The target was the bacterial large ribosomal subunit protein uL10.

Target sequence: MLTRERKEEQAQELRQTLEGISTLFILENRGLTVNAVNQLRSRIREIDARYKVYKNSVVRRAVEGTPLEGLSEHLLGPNAFAFTYGDGVALAKVLRDFTKENPVLTFKQAYLEGQILGSEQAVQVAELPTREELLTKLAYLLQSPMRRLVVALNGPIQQLASALSQVAEKKES

Starting minibinder sequence: SLEERFREAFERLKRRYPEFEEELEEFYEEFERKMERRSPEELEEAKERFLRSLEEADEENIEDLLIYFEQMYLED

In silico complex, binder last:
Amino acid sequence: MLTRERKEEQAQELRQTLEGISTLFILENRGLTVNAVNQLRSRIREIDARYKVYKNSVVRRAVEGTPLEGLSEHLLGPNAFAFTYGDGVALAKVLRDFTKENPVLTFKQAYLEGQILGSEQAVQVAELPTREELLTKLAYLLQSPMRRLVVALNGPIQQLASALSQVAEKKES
Amino acid sequence: SLEERFREAFERLKRRYPEFEEELEEFYEEFERKMERRSPEELEEAKERFLRSLEEADEENIEDLLIYFEQMYLED
Repeated sequence: MLTRERKEEQAQELRQTLEGISTLFILENRGLTVNAVNQLRSRIREIDARYKVYKNSVVRRAVEGTPLEGLSEHLLGPNAFAFTYGDGVALAKVLRDFTKENPVLTFKQAYLEGQILGSEQAVQVAELPTREELLTKLAYLLQSPMRRLVVALNGPIQQLASALSQVAEKKES
Repeated sequence: SLEERFREAFERLKRRYPEFEEELEEFYEEFERKMERRSPEELEEAKERFLRSLEEADEENIEDLLIYFEQMYLED
């Protein structure tokens, strides 16, 4: 089998894999040992997420024409990809904890419910409450008036990601 | 020696993963060429780190390892 032919297969497989994801993180890996990566992969598997290394050119081809296309502008260097179809905040928390223990792995970008986030916003996803935490917090907040509750209550993590992105844009401008 | 172990590790990989034989050969030649332009300390560290990684290679991670090292050391 030709090397070029296998790269095309990888891009096709990646397009299928990326279909329907809720969350994807791009991480830059500048020195993890295989043992450390295996530990991370194990933690990520426990929350029904995945960790893979893809060639930057393959990823660029796979995201073309999709909501993930905005990621292609920053695909340089030794990247790894962590993603899930489910709870993206849970994945973010695992990654945040791991990057604190292993500073050679750093956040680069994220895709969250249709939104592209930079490195600072990607790290902040880990500070968001999980779905269960949101429901618990809702019980408390229903006992007090709070205008921002309406924004958080209208949807899943996608609406939270949008609000976070909007706050970040106001601070930067 | 470190060089002999490095070469032997690649030969073992070529036997174990024959579908990657050409990629491994190209990777080995390019790695040797490009790392000679780095300091001797960086070269030795890179080879030792790669050797340690290859010792833990398996069917699930071998492609990830090759891609990672290519992007870390060869694509700058």

All structures and binding outcomes here were predicted from computer models of the complex, not measured.

The first candidate, E23D in the binder's second helix, made predicted binding little different from that of the starting design. E23 had no stable partner, whereas the shorter aspartate formed a salt bridge with target R6. Elsewhere, binder N61 gained a hydrogen bond to target N38, and binder E75 paired with target K55. These added polar contacts brought no clear benefit, so the starting design remained the current lead.

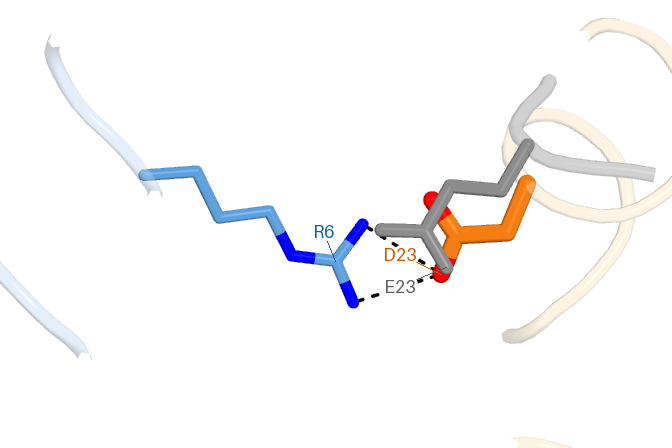
E23D is shown beside target R6, with the old binder overlaid on the new pose, the old side chain in gray, the new one in orange and the target residue in blue. Throughout, dashed lines are the polar contacts of just the one model drawn; only those that persist from model to model count as bonds in the text.

With D64I/Q71L, the binder was predicted to rank far below the current lead. Both positions lay in the fourth helix, where D64 had formed salt bridges with target R41 and K52, and Q71 had hydrogen-bonded to target N56. The candidate could not be placed reliably on the target. Hydrocarbon side chains can make neither kind of bond, which probably mattered, although the effects of the two changes could not be separated.

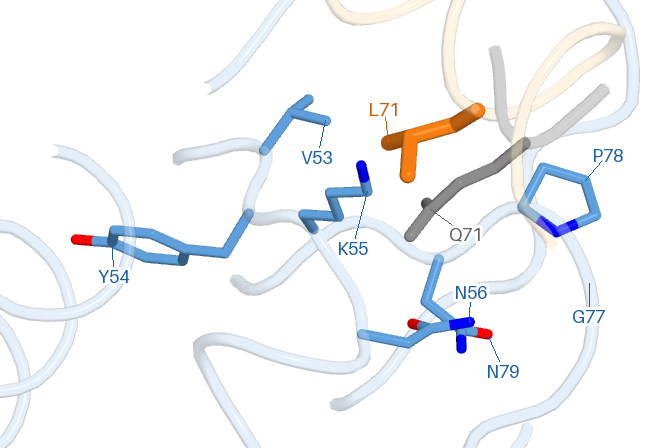
Q71L is shown with target V53 through N56 and G77 through N79.

R49V/E70W/Q71S pushed modelled binding essentially nowhere, and was not kept. Binder R49 and E70 had only grazed target G31 and K55, respectively, and their replacements found no lasting partners. S71 gave up the hydrogen bonding to target N56 and rested against target P78. Meanwhile, binder E75 picked up a hydrogen bond to N56, which may have offset that loss.

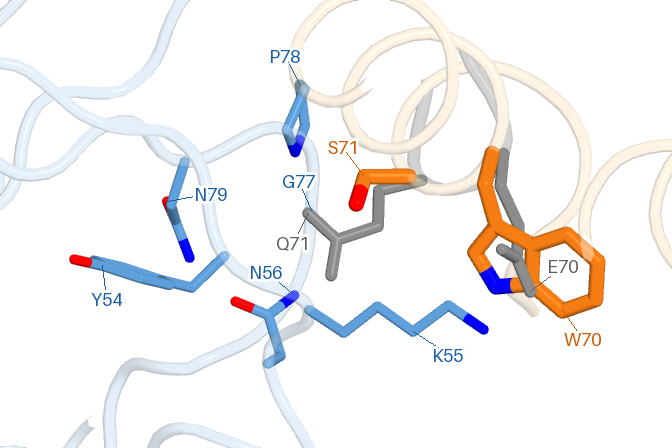
Q71S and E70W are shown with target Y54 through N56 and G77 through N79.

Introduced into the current lead, E19D/D64L/I67V produced a large loss in predicted binding. Binder E19 sat in a loop with no regular target contact, while I67 had lain against target V53, Y54 and K55. No dependable bound arrangement emerged. Suspicion fell on position 64, which had again lost the charge that complemented target R41 and K52, but the accompanying changes could also have contributed.

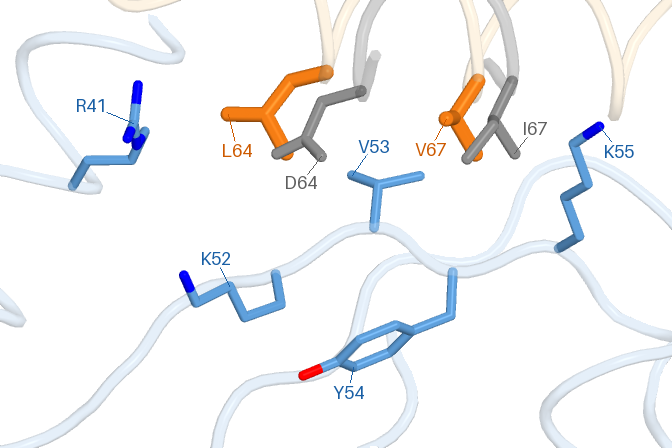
D64L and I67V are shown with target R41 and K52 through K55.

E56L, in the third helix, made predicted binding stronger. The glutamate had touched target V34 and hydrogen-bonded to the backbone of target N35, and leucine kept only the V34 contact. A nonpolar side chain plausibly suited that valine better, since a carboxylate is costly to draw out of water. Binder E60 also settled against target R41, and binder D64 gained a hydrogen bond to the backbone of target V53. This candidate became the current lead.

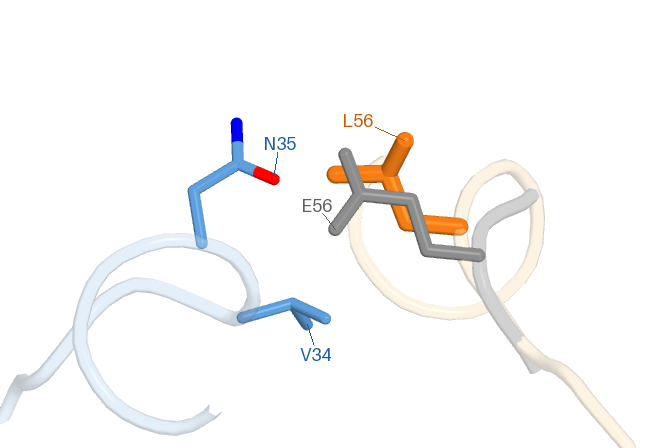
E56L is shown with target V34 and N35.

With R49W, the binder likely ranked below the current lead. Neither arginine nor tryptophan held a consistent target contact from this third-helix position, and the only addition was binder L56 touching target N35. The contacts did not explain the decline, and R49 stayed.

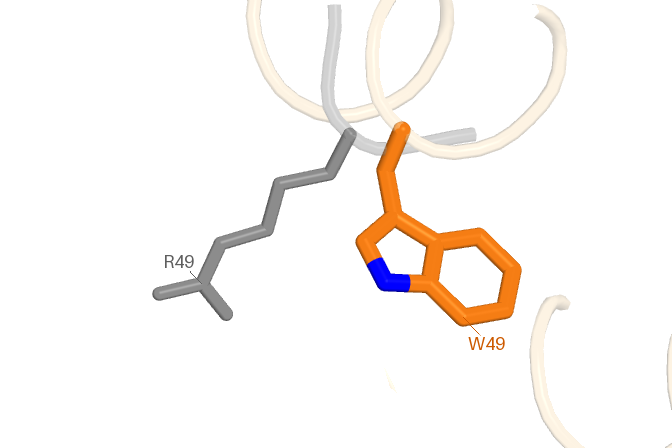
R49W is shown with no target residue near enough to draw.

R49W/S53N/N61D pushed computed binding sharply downward. Binder S53 had brushed target V34, and N61, in the fourth helix, had lightly touched target V34, N38 and R41. The model gave no trustworthy placement for the candidate. The drop exceeded that for R49W alone, suggesting that S53N, N61D or the combination did further harm, faint as the original contacts were.

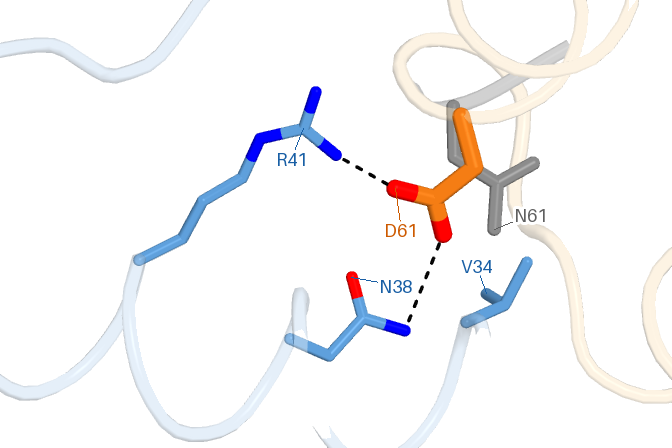
N61D is shown with target V34, N38 and R41.

Made in the current lead, Y68F produced a loss in predicted binding. The fourth-helix tyrosine had leaned on target N29 and P78 while hydrogen-bonding to the backbone of target N29 and G31. Phenylalanine preserved the packing but, lacking the hydroxyl, lost those bonds. Binder Q71 also traded its bond to the backbone of target N56 for one to that of N79, and binder E60 left target R41. The hydroxyl therefore seemed to help seat the helix.

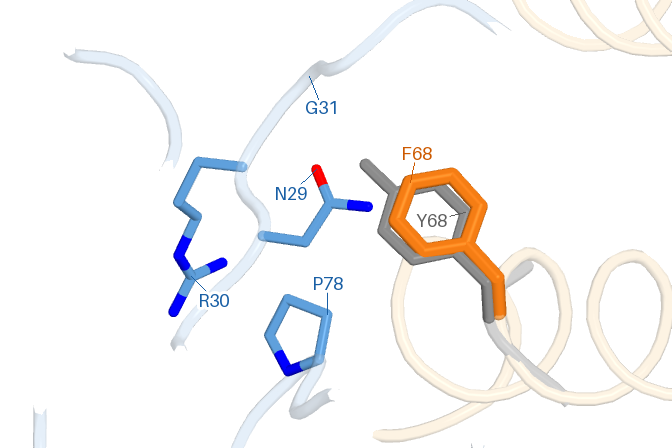
Y68F is shown with target N29, R30, G31 and P78.

I67A/Q71N made modelled binding stronger. The small alanine still touched target V53 and Y54 but no longer reached K55. N71, one methylene shorter than glutamine, hydrogen-bonded to the backbone of target Y54 and N56 and nestled against K55 and N56. Binder E70 also met target K55, and binder E75 formed a salt bridge with target R60. In exchange, binder Y68 lost its bond to target G31, and binder M72 lost contact with target R30. The smaller side chains may have let the fourth helix fit more closely against the target backbone, though neither change could be credited alone. Both joined E56L in the current lead.

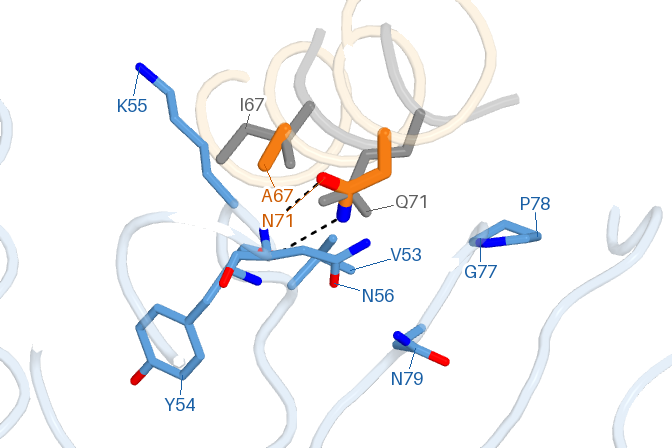
Q71N and I67A are shown with target V53 through N56 and G77 through N79.

With E60Q/N61Y/Y68F, the binder was expected to rank far below the current lead. There was no reliable bound structure to inspect. E60Q removed the charge from a loop residue that now paired with target R45, N61Y put a bulky ring near target V34, N38 and R41, and Y68F removed the hydroxyl near target N29. Any of these could have contributed.

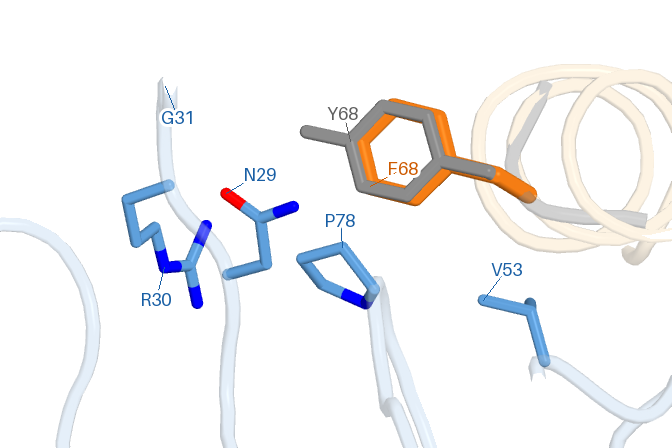
Y68F is shown with target N29 through G31, V53 and P78.

D64L by itself drove predicted binding steeply downward. Leucine lay against target R41, Y51 and V53, but the salt bridges to R41 and K52 and the hydrogen bond to the V53 backbone were gone. Binder E60 also lost its pairing with target R45. This candidate isolated what the earlier combinations had suggested: nonpolar packing apparently could not stand in for a carboxylate at this positively charged patch.

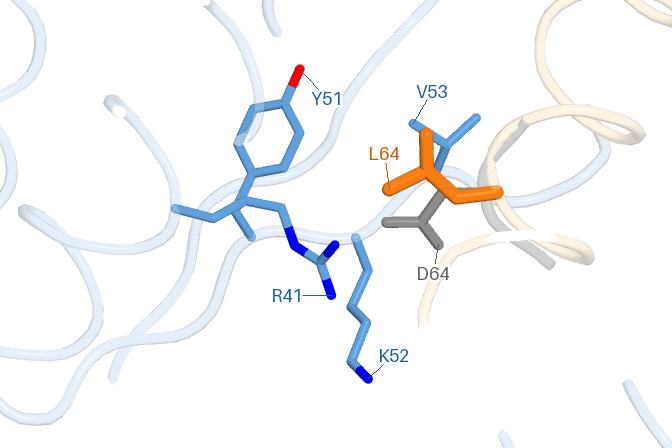
D64L is shown with target R41, Y51, K52 and V53.

Introduced alone into the current lead, N61D produced a loss in computed binding. The asparagine had only skimmed target V34, N38 and R41, whereas aspartate formed a salt bridge with R41. That bridge looked attractive, but binder D64 already engaged the same arginine. A further negative charge one helical turn away may have cost more in repulsion and lost hydration than it returned.

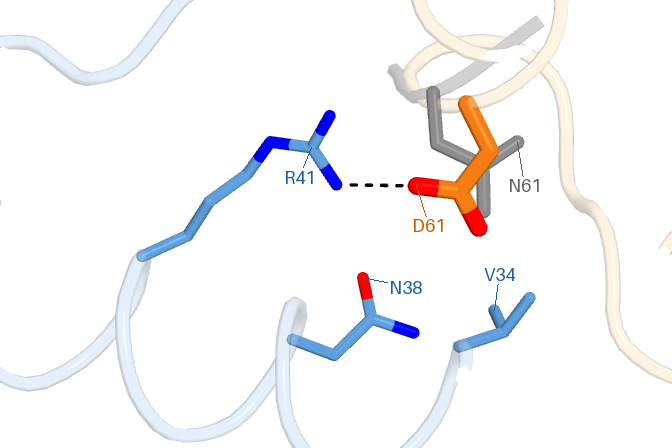
N61D is shown alongside target V34, N38 and R41.

E19Q made no appreciable difference to predicted binding. Neither side chain engaged the target steadily from this binder loop, so removing the charge presumably left the interface undisturbed. The current lead was retained.

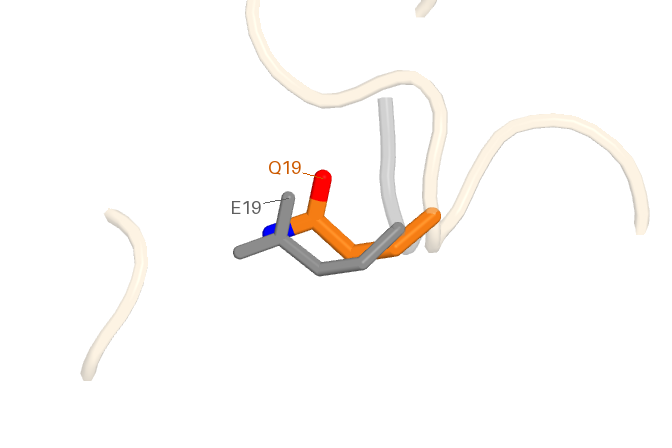
E19Q is shown without target residues, as none lay close enough.

With R49Y/Y68K, the binder likely ranked far below the current lead. Y49 lost the arginine's glancing contacts with target R30 and G31. K68 still reached target P78 but gave up both packing and hydrogen bonding at target N29. A flexible, charged chain was probably a poor substitute for the tyrosine ring, although a cost from R49Y could not be excluded.

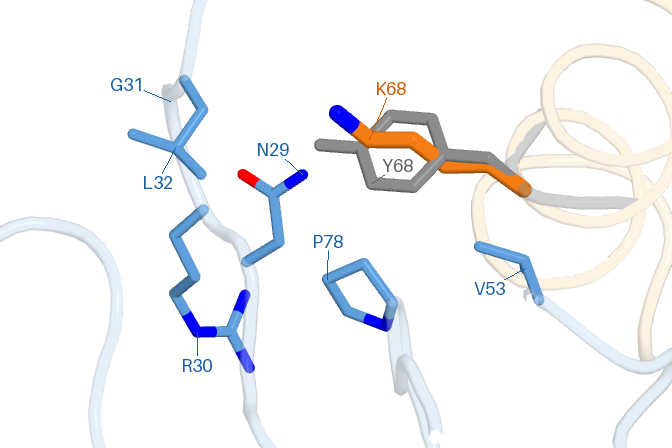
Y68K is shown with target N29 through L32, V53 and P78.

E26R/R49W/M72L pushed predicted binding upward. In the second helix, position 26 exchanged a salt bridge with target R6 for packing against target M1 and T3. Nearby, binder E23 came to rest on target M1 and L2, with a hydrogen bond between its backbone and that of M1. W49 lay against target G31, and L72 kept methionine's contact with target P78. The closer engagement of the target's N-terminus offered a plausible explanation, but no single change could claim the gain, and R49W alone had been unfavorable in an earlier lead. All three were carried into the current lead.

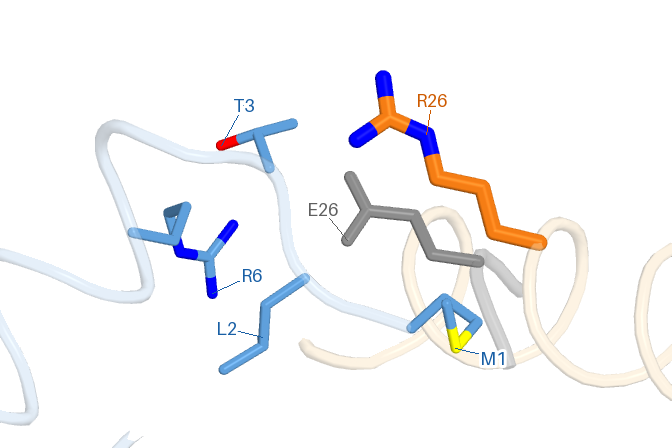
E26R is shown with target M1, L2, T3 and R6.

Added to that lead, N61D/Y68F produced a large loss in modelled binding. D61 again paired with target R41, and F68 again kept its packing on target N29 and P78 while losing the hydrogen bond to the N29 backbone. Binder N71 also lost a hydrogen bond to target N56. Each change had been unfavorable on its own, so both probably contributed, and neither was kept.

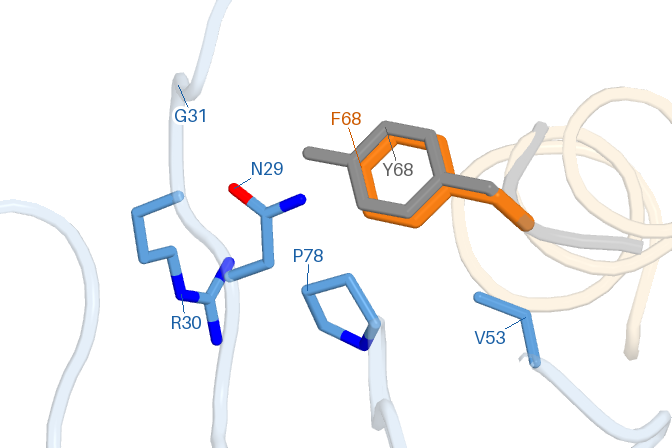
Y68F is shown amid target N29, R30, G31, V53 and P78.

The best design overall carried E26R/R49W/E56L/I67A/Q71N/M72L. It was predicted to bind far better than the starting design, and its interface was modelled with confidence.

Final minibinder sequence: SLEERFREAFERLKRRYPEFEEELERFYEEFERKMERRSPEELEEAKEWFLRSLELADEENIEDLLAYFENLYLED

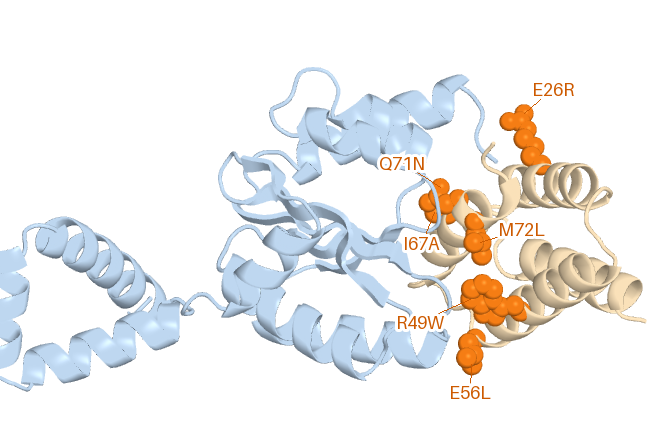
The whole final complex is shown with the target in pale blue, the binder in pale orange and the side chains that differ from the start as orange spheres.

The predictions favored a binder whose fourth helix carried the interface through well-placed polar groups. They preferred aspartate at 64, facing target R41, K52 and the V53 backbone, and tyrosine at 68, offering a ring to target N29 and P78 and a hydroxyl to the N29 backbone. A small alanine at 67 and a short amide at 71 were favored as a pair along target V53 through N56, with binder E75 reaching target R60 just beyond. In the third helix, nonpolar leucine at 56 suited target V34. Binder R26, W49 and L72 were favored as a set, meeting the target's N-terminus, G31 and P78, respectively. The predictions argued against a hydrophobic residue at binder position 64, against removing the hydroxyl at 68, and against replacing the neutral asparagine at 61 with aspartate, even when that added a salt bridge.